Engineer: A tryptophan sits on a strand of our target, a DUF2845 domain-containing protein from Alteromonadaceae, in a site rich in lysine and arginine.

The target is: MRYFGVLFILFSLTAFAQDTNRVSNIKCKGGWVTSGTSKLEVISYCGQPKYTDVTSGDNMVKSEDLLYTIKRKDYIISFSNGKVVHMGTIK

The starting 76-residue minibinder is: SLEANFFAKSKKDLKEIVKIVVEEGGDLEIVTYDDGVVLYNDSDDKKENREFEKLTRKIERIAKKKGVKITVEIED

Predicted structure:
């Protein structure tokens, strides 16, 4: 029985939970945003972002951050090559 | 405007509370975390805020009937 595999999975989940800024899914009025959602879908579901910050790496990978406010909380949706790779909160 | 926070300590309880919140939440915005789910009320109307509080307590009751261990917090 491989209890180490289970512990590593749980540790990985708790490591992301220890980053209190990480968000797994956002349901906007137009639909759900998850890892892998395209930028066009995010804009369609959630509307225009408050801010956009474009970053690019040396490997021609396009990276973008979109900032959205829901109620009084700010969320950053981060993209790599036009797909969501991370979501988090800003206090 | 109000938000309801539903926290769970186990992965099993988290999956179940997310399902209940999605099923009961209608068109309301939802954000999921590794240890919880938040349901947002998009209104400043007092009647709608009272209905949101009732909805939050309904979700809590459904979860408790299913044996789901949650902590519920409502924030202004």
């Amino acid at each position: 029985m491989r209890y180490f595999g289970v512990l590593f999975i749980l540790f990985s989940l708790t490591a992301f939970a220890q980053d209190t800024n990480r968000v797994s899914n956002i349901k906007c009025k137009g639909g759900w945003v998850t890892s892998g959602t395209s930028k066009l879908e995010v804009i369609s579901y959630c509307g225009q972002p408050k801010y956009t910050d474009v970053t690019s790496g040396d490997n021609m990978v396009k990276s973008e951050d979109l900032l959205y406010t829901i109620k009084r909380k700010d969320y950053i949706i981060s993209f790599s090559n036009g797909k969501v790779v991370h979501m988090g909160t800003i206090k | 405007s109000l938000e309801a926070n539903f926290f769970a300590k186990s992965k099993k309880d988290l999956k179940e509370i997310v399902k209940i919140v999605v099923e009961e939440g209608g068109d309301l915005e939802i954000v999921t975390y590794d240890d919880g789910v938040v349901l947002y009320n998009d209104s400043d109307d007092k009647k709608e805020n009272r209905e949101f509080e009732k909805l939050t307590r309904k979700i809590e009751r459904i979860a408790k009937k299913k044996g789901v261990k949650i902590t519920v917090e409502i924030e202004d």

How do they meet?

Analyst: Every structure here is computed, as is every verdict on whether a change helps, hurts or preserves binding. The binder's second strand pairs backbone to backbone with the target's Ser24, Asn25 and Lys27, while binder Ile30 and Val22 rest against that tryptophan, Trp32.

Engineer: What does the binder variant L28E+Y40K+S43K do?

Analyst: Predicted binding is much weaker, with no reliable pose. Binder Tyr40, on the third strand, lay against target Ile70 and Lys71 and hydrogen-bonded to target Tyr75. Lysine removes that ring and may repel nearby lysines, though the two loop swaps could also matter.

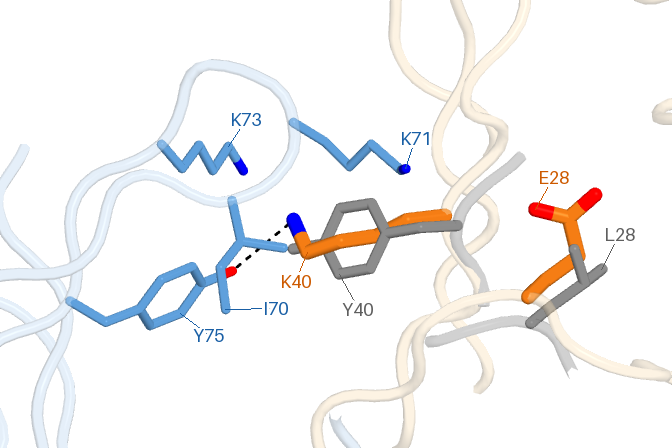
Y40K and L28E near target Ile70, Lys71 and Tyr75, with old side chains gray, new ones orange and target residues blue. Here and below, any dashes link polar atoms that lie close in one sampled model; the text counts only contacts that most of the models share.

Engineer: And Y40R+D42S+E75D?

Analyst: It comes out far behind in the prediction, again without a dependable pose. Besides the ring, it removes binder Asp42, which formed salt bridges with target Lys29 and Lys71. Adding positive charge while deleting an acid probably suits this basic patch poorly.

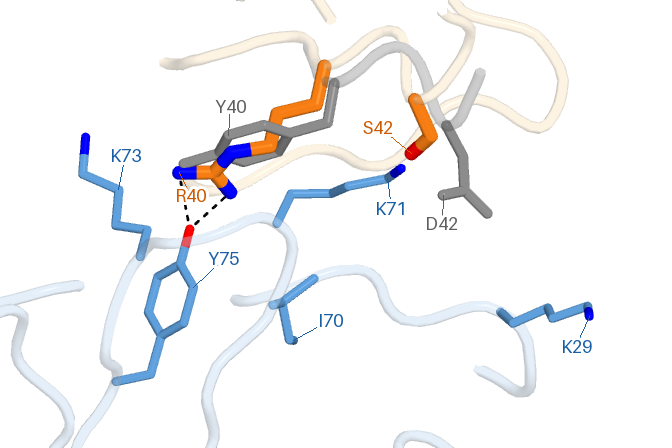
Y40R and D42S beside target Lys29, Ile70, Lys71 and Tyr75.

Engineer: How about I30L+Y40T+D76E?

Analyst: Predicted binding is weaker. Binder Leu30 keeps isoleucine's contacts with target Lys27 and Trp32, but the small Thr40 reaches only Lys71, losing Ile70 and Tyr75. The binder's last residue also drops its backbone hydrogen bond to target Arg72.

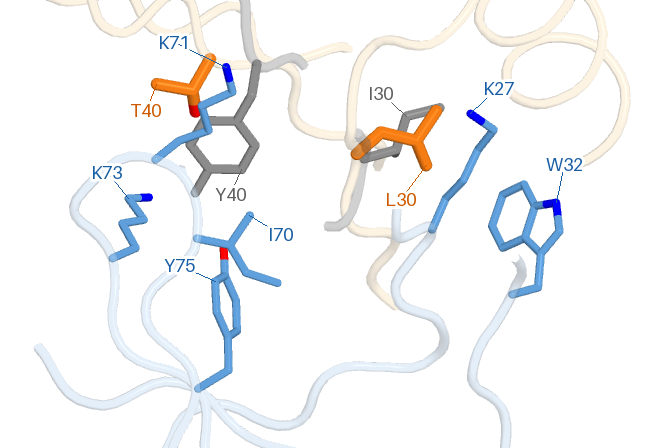
I30L and Y40T with target Lys27, Trp32, Ile70, Lys71 and Tyr75.

Engineer: What happens with E3F+S43N?

Analyst: The variant falls far behind in the prediction and has no trustworthy placement. Glu3, on the binder's first strand, formed a salt bridge with target Lys73, which phenylalanine cannot do. Binder Ser43 only grazed the target, so I suspect position 3.

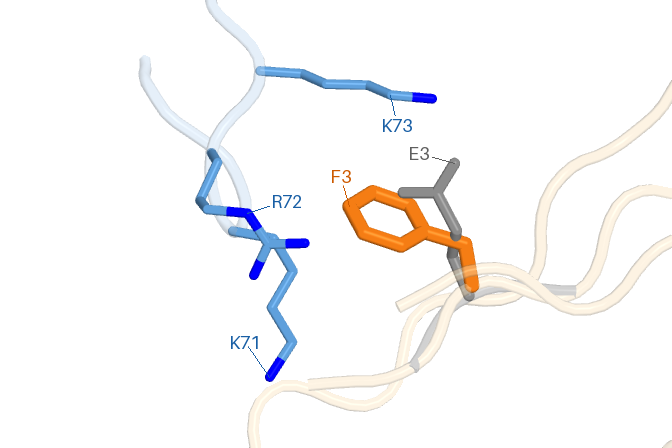
E3F laid onto the earlier design's pose, near target Lys71, Arg72 and Lys73.

Engineer: And V31P+Y33F+N41Y?

Analyst: Much weaker predicted binding, and no clear pose. Binder Val31 nestled against target Val23, Ile26 and Tyr75. Proline lacks a backbone NH and may distort this pairing strand, although its effect isn't separated from the other swaps.

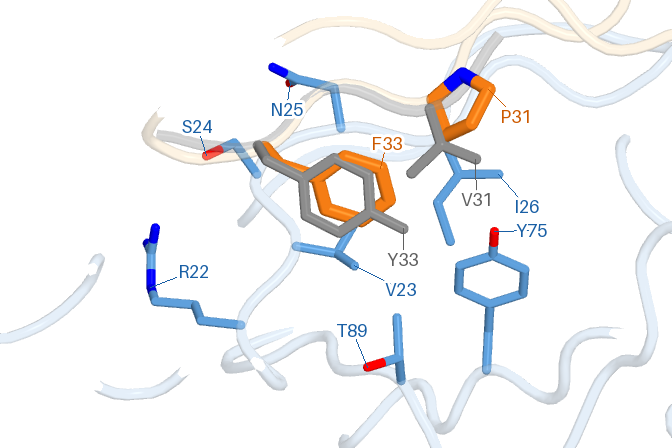
Y33F and V31P laid onto the earlier design's pose, by target Val23, Ile26, Tyr75 and Thr89.

Engineer: Where does S1Q+V31I+D42K land?

Analyst: Far behind in the prediction, with its placement unresolved. Lys42 puts positive charge where the binder's aspartate paired with two target lysines, so repulsion is plausible. Binder Ser1, which hydrogen-bonded to target Arg72, is also replaced, and position 31 grows bulkier.

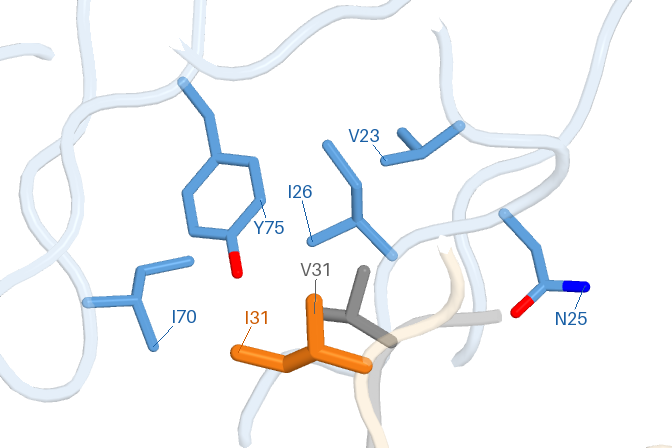
V31I among target Val23, Ile26 and Tyr75.

Engineer: What about F7Y+Y33F+D42E?

Analyst: Predicted binding is stronger, and this becomes the running best. Binder Phe33 sits against target Val23 and Thr89 as tyrosine did, so the hydroxyl looks dispensable. Glu42 stays acidic but trades its salt bridges for packing against target Lys71 and a hydrogen bond to its backbone. Binder Tyr7 makes no lasting contact. No single swap can take the credit.

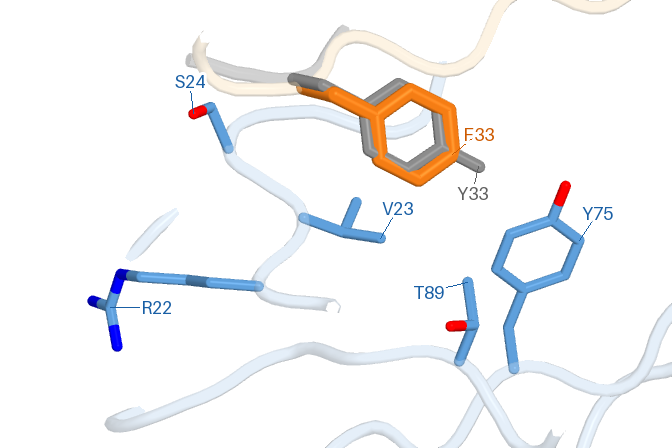
Y33F next to target Val23, Tyr75 and Thr89.

Engineer: From there, E3T+D27E?

Analyst: Predicted binding is far weaker, and no convincing pose emerges. Threonine is short and neutral, so it cannot keep binder Glu3's salt bridge to target Lys73. Binder Asp27, in a loop, merely brushed target Lys27.

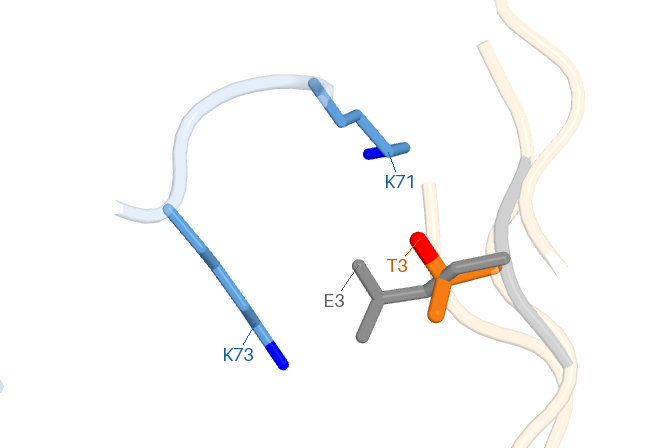
E3T laid onto the earlier design's pose, beside target Lys71 and Lys73.

Engineer: How does E29D+D34Q fare?

Analyst: It comes out well behind in the prediction, by a large margin. Both binder loop residues were only lightly engaged. Asp29 now leans on target Ile70, Gln34 no longer reaches target Arg22, and binder Leu28 loses its backbone bond to target Lys27. Those small shifts don't fully explain the drop.

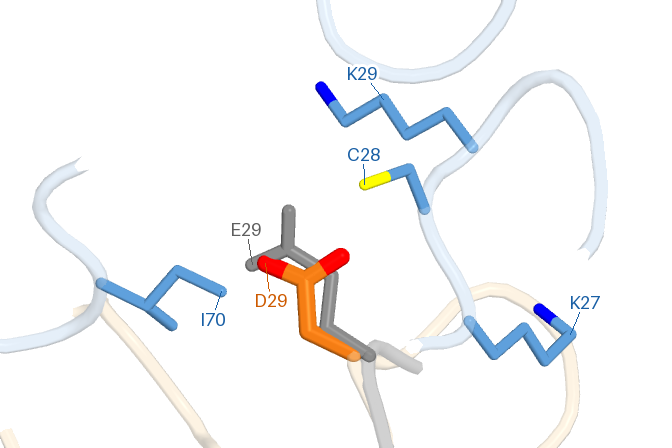
E29D near target Lys27, Cys28, Lys29 and Ile70.

Engineer: And K9E+D34E+N49E?

Analyst: Again, predicted binding is much weaker. Binder Glu34 loses aspartate's faint contact with target Arg22 and Ser24, while the other two positions have no steady target contact before or after. The contacts leave this unexplained, but extra negative charge is evidently not enough.

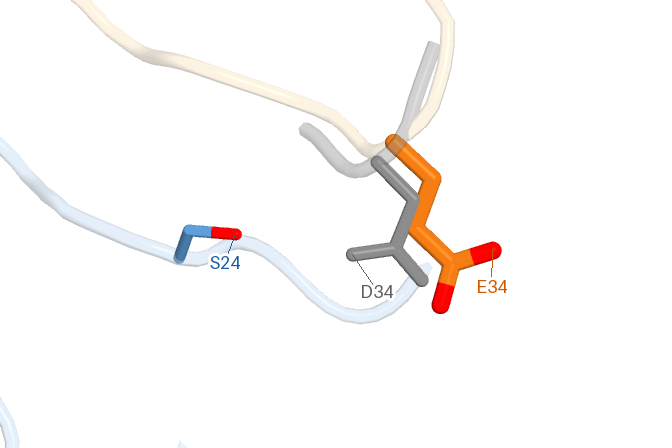
D34E with target Ser24.

Engineer: What does E3Y+Y40L+E75Y give?

Analyst: A variant far behind in the prediction, lacking a credible pose. Binder Leu40 is hydrophobic but cannot hydrogen-bond to target Tyr75, and Tyr3 cannot form the salt bridge with target Lys73. Either loss could contribute.

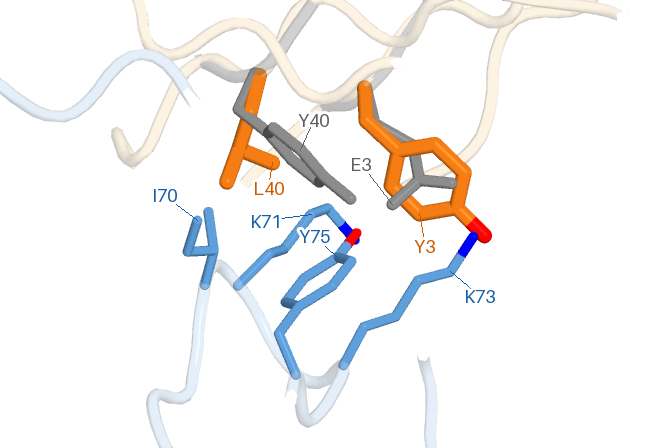
Y40L and E3Y laid onto the earlier design's pose, by target Ile70, Lys71, Lys73 and Tyr75.

Engineer: And S1E+F33T?

Analyst: Predicted binding is much weaker, with the pose uncertain. Binder Ser1 hardly touched target Lys71 in the running best, whereas Phe33 covered target Val23 and Thr89. Threonine probably offers too little surface to replace the ring.

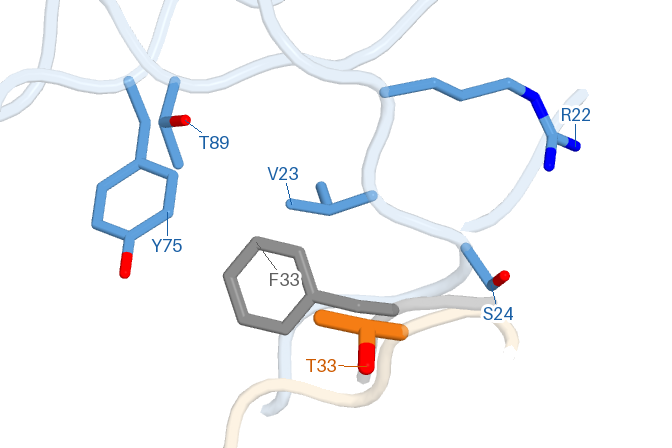
F33T facing target Val23, Tyr75 and Thr89.

Engineer: How about L2Y+I30Y+Y40R?

Analyst: It ends up far behind in the prediction, without a settled pose. Tyrosine may crowd the space binder Ile30 filled against target Lys27 and Trp32, and Arg40 again replaces a well-connected ring with positive charge beside target Lys71.

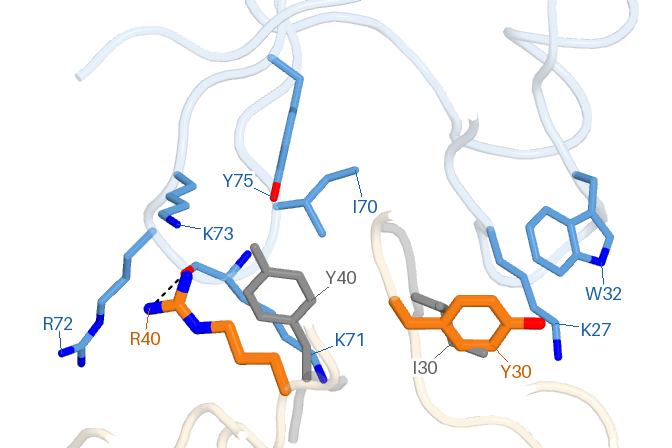
Y40R and I30Y with target Lys27, Trp32, Lys71 and Tyr75.

Engineer: What about I17L+V22G, in the binder's first helix?

Analyst: This comes out ahead in the prediction and takes over as the running best. Gly22 gives up most of valine's contact with target Trp32, and Leu17 stays off the interface. Elsewhere, binder Glu29 packs against target Ile70 and binder Asp34 regains a salt bridge with target Arg22. The binder may sit slightly differently, but the cause is unclear.

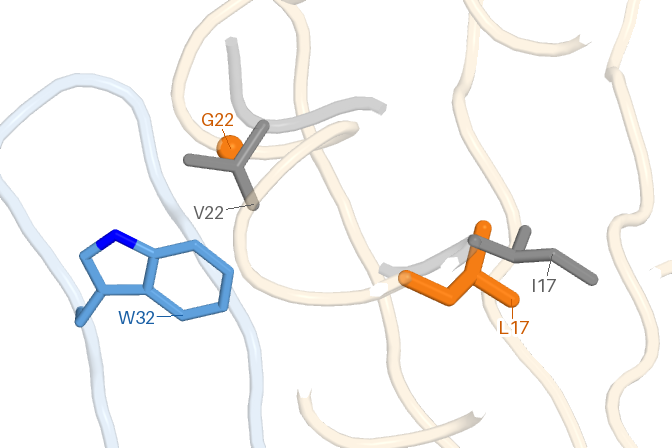
V22G and I17L with target Trp32.

Engineer: Building on that, E3N+E29I+N41E?

Analyst: Predicted binding is stronger, so these swaps carry forward into a new running best. Binder Asn3 exchanges the salt bridge to target Lys73 for a hydrogen bond and packing with Lys71, so charge at position 3 seems optional. Ile29 leaves target Cys28 but stays on Ile70, a natural hydrophobic partner. Binder Glu41 has no steady contact, while Tyr40 now also packs against target Tyr75. The swaps' separate shares are unknown.

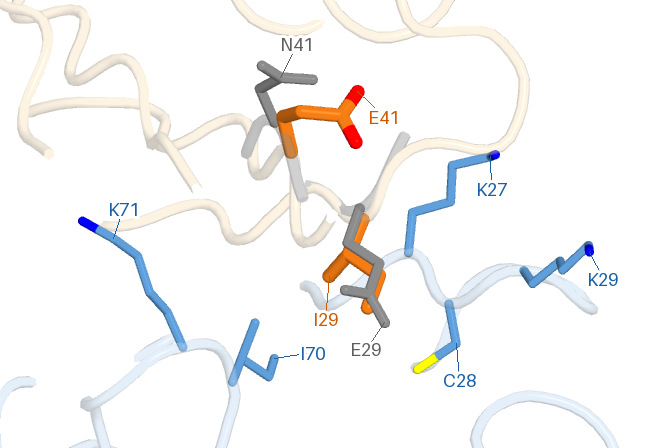
E29I and N41E near target Cys28, Ile70 and Lys71.

Engineer: And N3A+D27P+V31I?

Analyst: That falls far behind in the prediction. Binder Ala3 still touches target Lys71 but loses the side-chain hydrogen bond. Ile31 keeps valine's partners, target Val23, Ile26 and Tyr75, though it may fit less comfortably, and Pro27 may strain its loop.

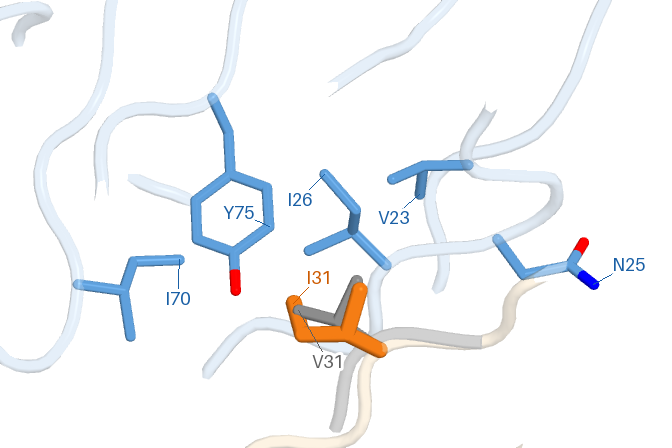
V31I against target Val23, Ile26 and Tyr75.

Engineer: What does D27M+L28Q do?

Analyst: Predicted binding is essentially unchanged, and the running best stays. Binder Met27 skims target Lys27 and Lys29 as aspartate did. Gln28 makes a backbone hydrogen bond to target Lys27, with no evident benefit.

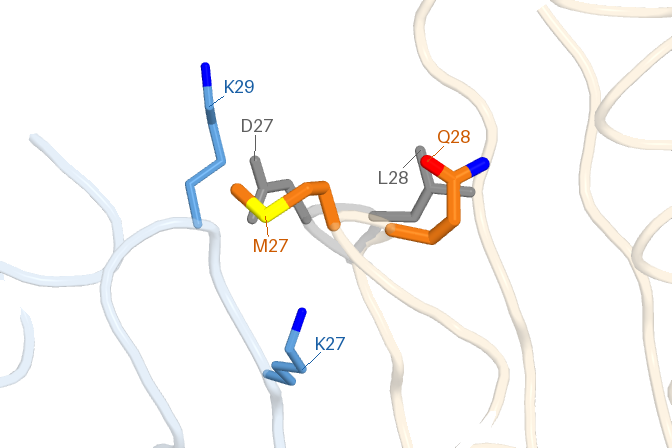
D27M and L28Q beside target Lys27 and Lys29.

Engineer: So which design is best overall?

Analyst: The one combining F7Y+Y33F+D42E, I17L+V22G and E3N+E29I+N41E. Its predicted binding is much stronger than the start's, and its interface is modelled with confidence.

Its sequence is: SLNANFYAKSKKDLKELVKIVGEEGGDLIIVTFDDGVVLYEESDDKKENREFEKLTRKIERIAKKKGVKITVEIED

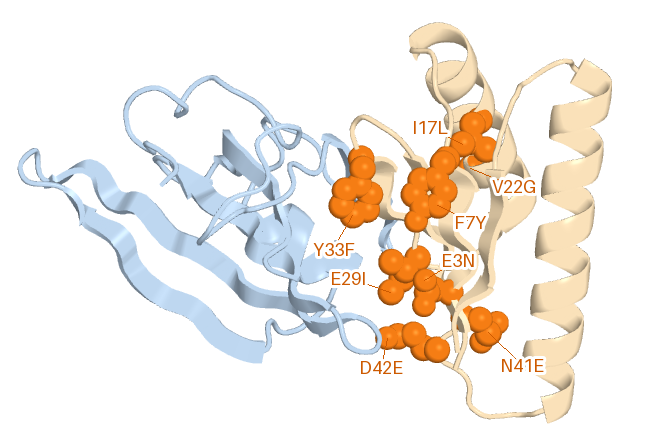
The whole final complex, with the target pale blue, the binder pale orange and side chains that differ from the start as orange spheres.

Engineer: What does this target want from a binder?

Analyst: The predictions favor a strand whose positions 30 and 32 pair with the target's backbone at Ser24, Asn25 and Lys27. Its side chains are mostly hydrophobic: binder Ile30 against target Trp32, Val31 against Val23, Ile26 and Tyr75, and an aromatic ring at 33 over Val23 and Thr89. Binder Thr32 hydrogen-bonds to target Asn25, and Ile29 meets target Ile70.

They also favor binder Tyr40, whose ring and hydroxyl engage target Ile70, Lys71 and Tyr75; every variant replacing it falls behind. Around these belong polar partners: binder Asp34 for target Arg22, an acid at 42, and a residue at 3, such as asparagine, that can bond to a target lysine.

Since the swaps come in groups, the cautions are inferences: avoid positive charge at binder positions 40 and 42, proline or added bulk at 31, a large ring at 30, a small residue at 33, and replacing Asp34.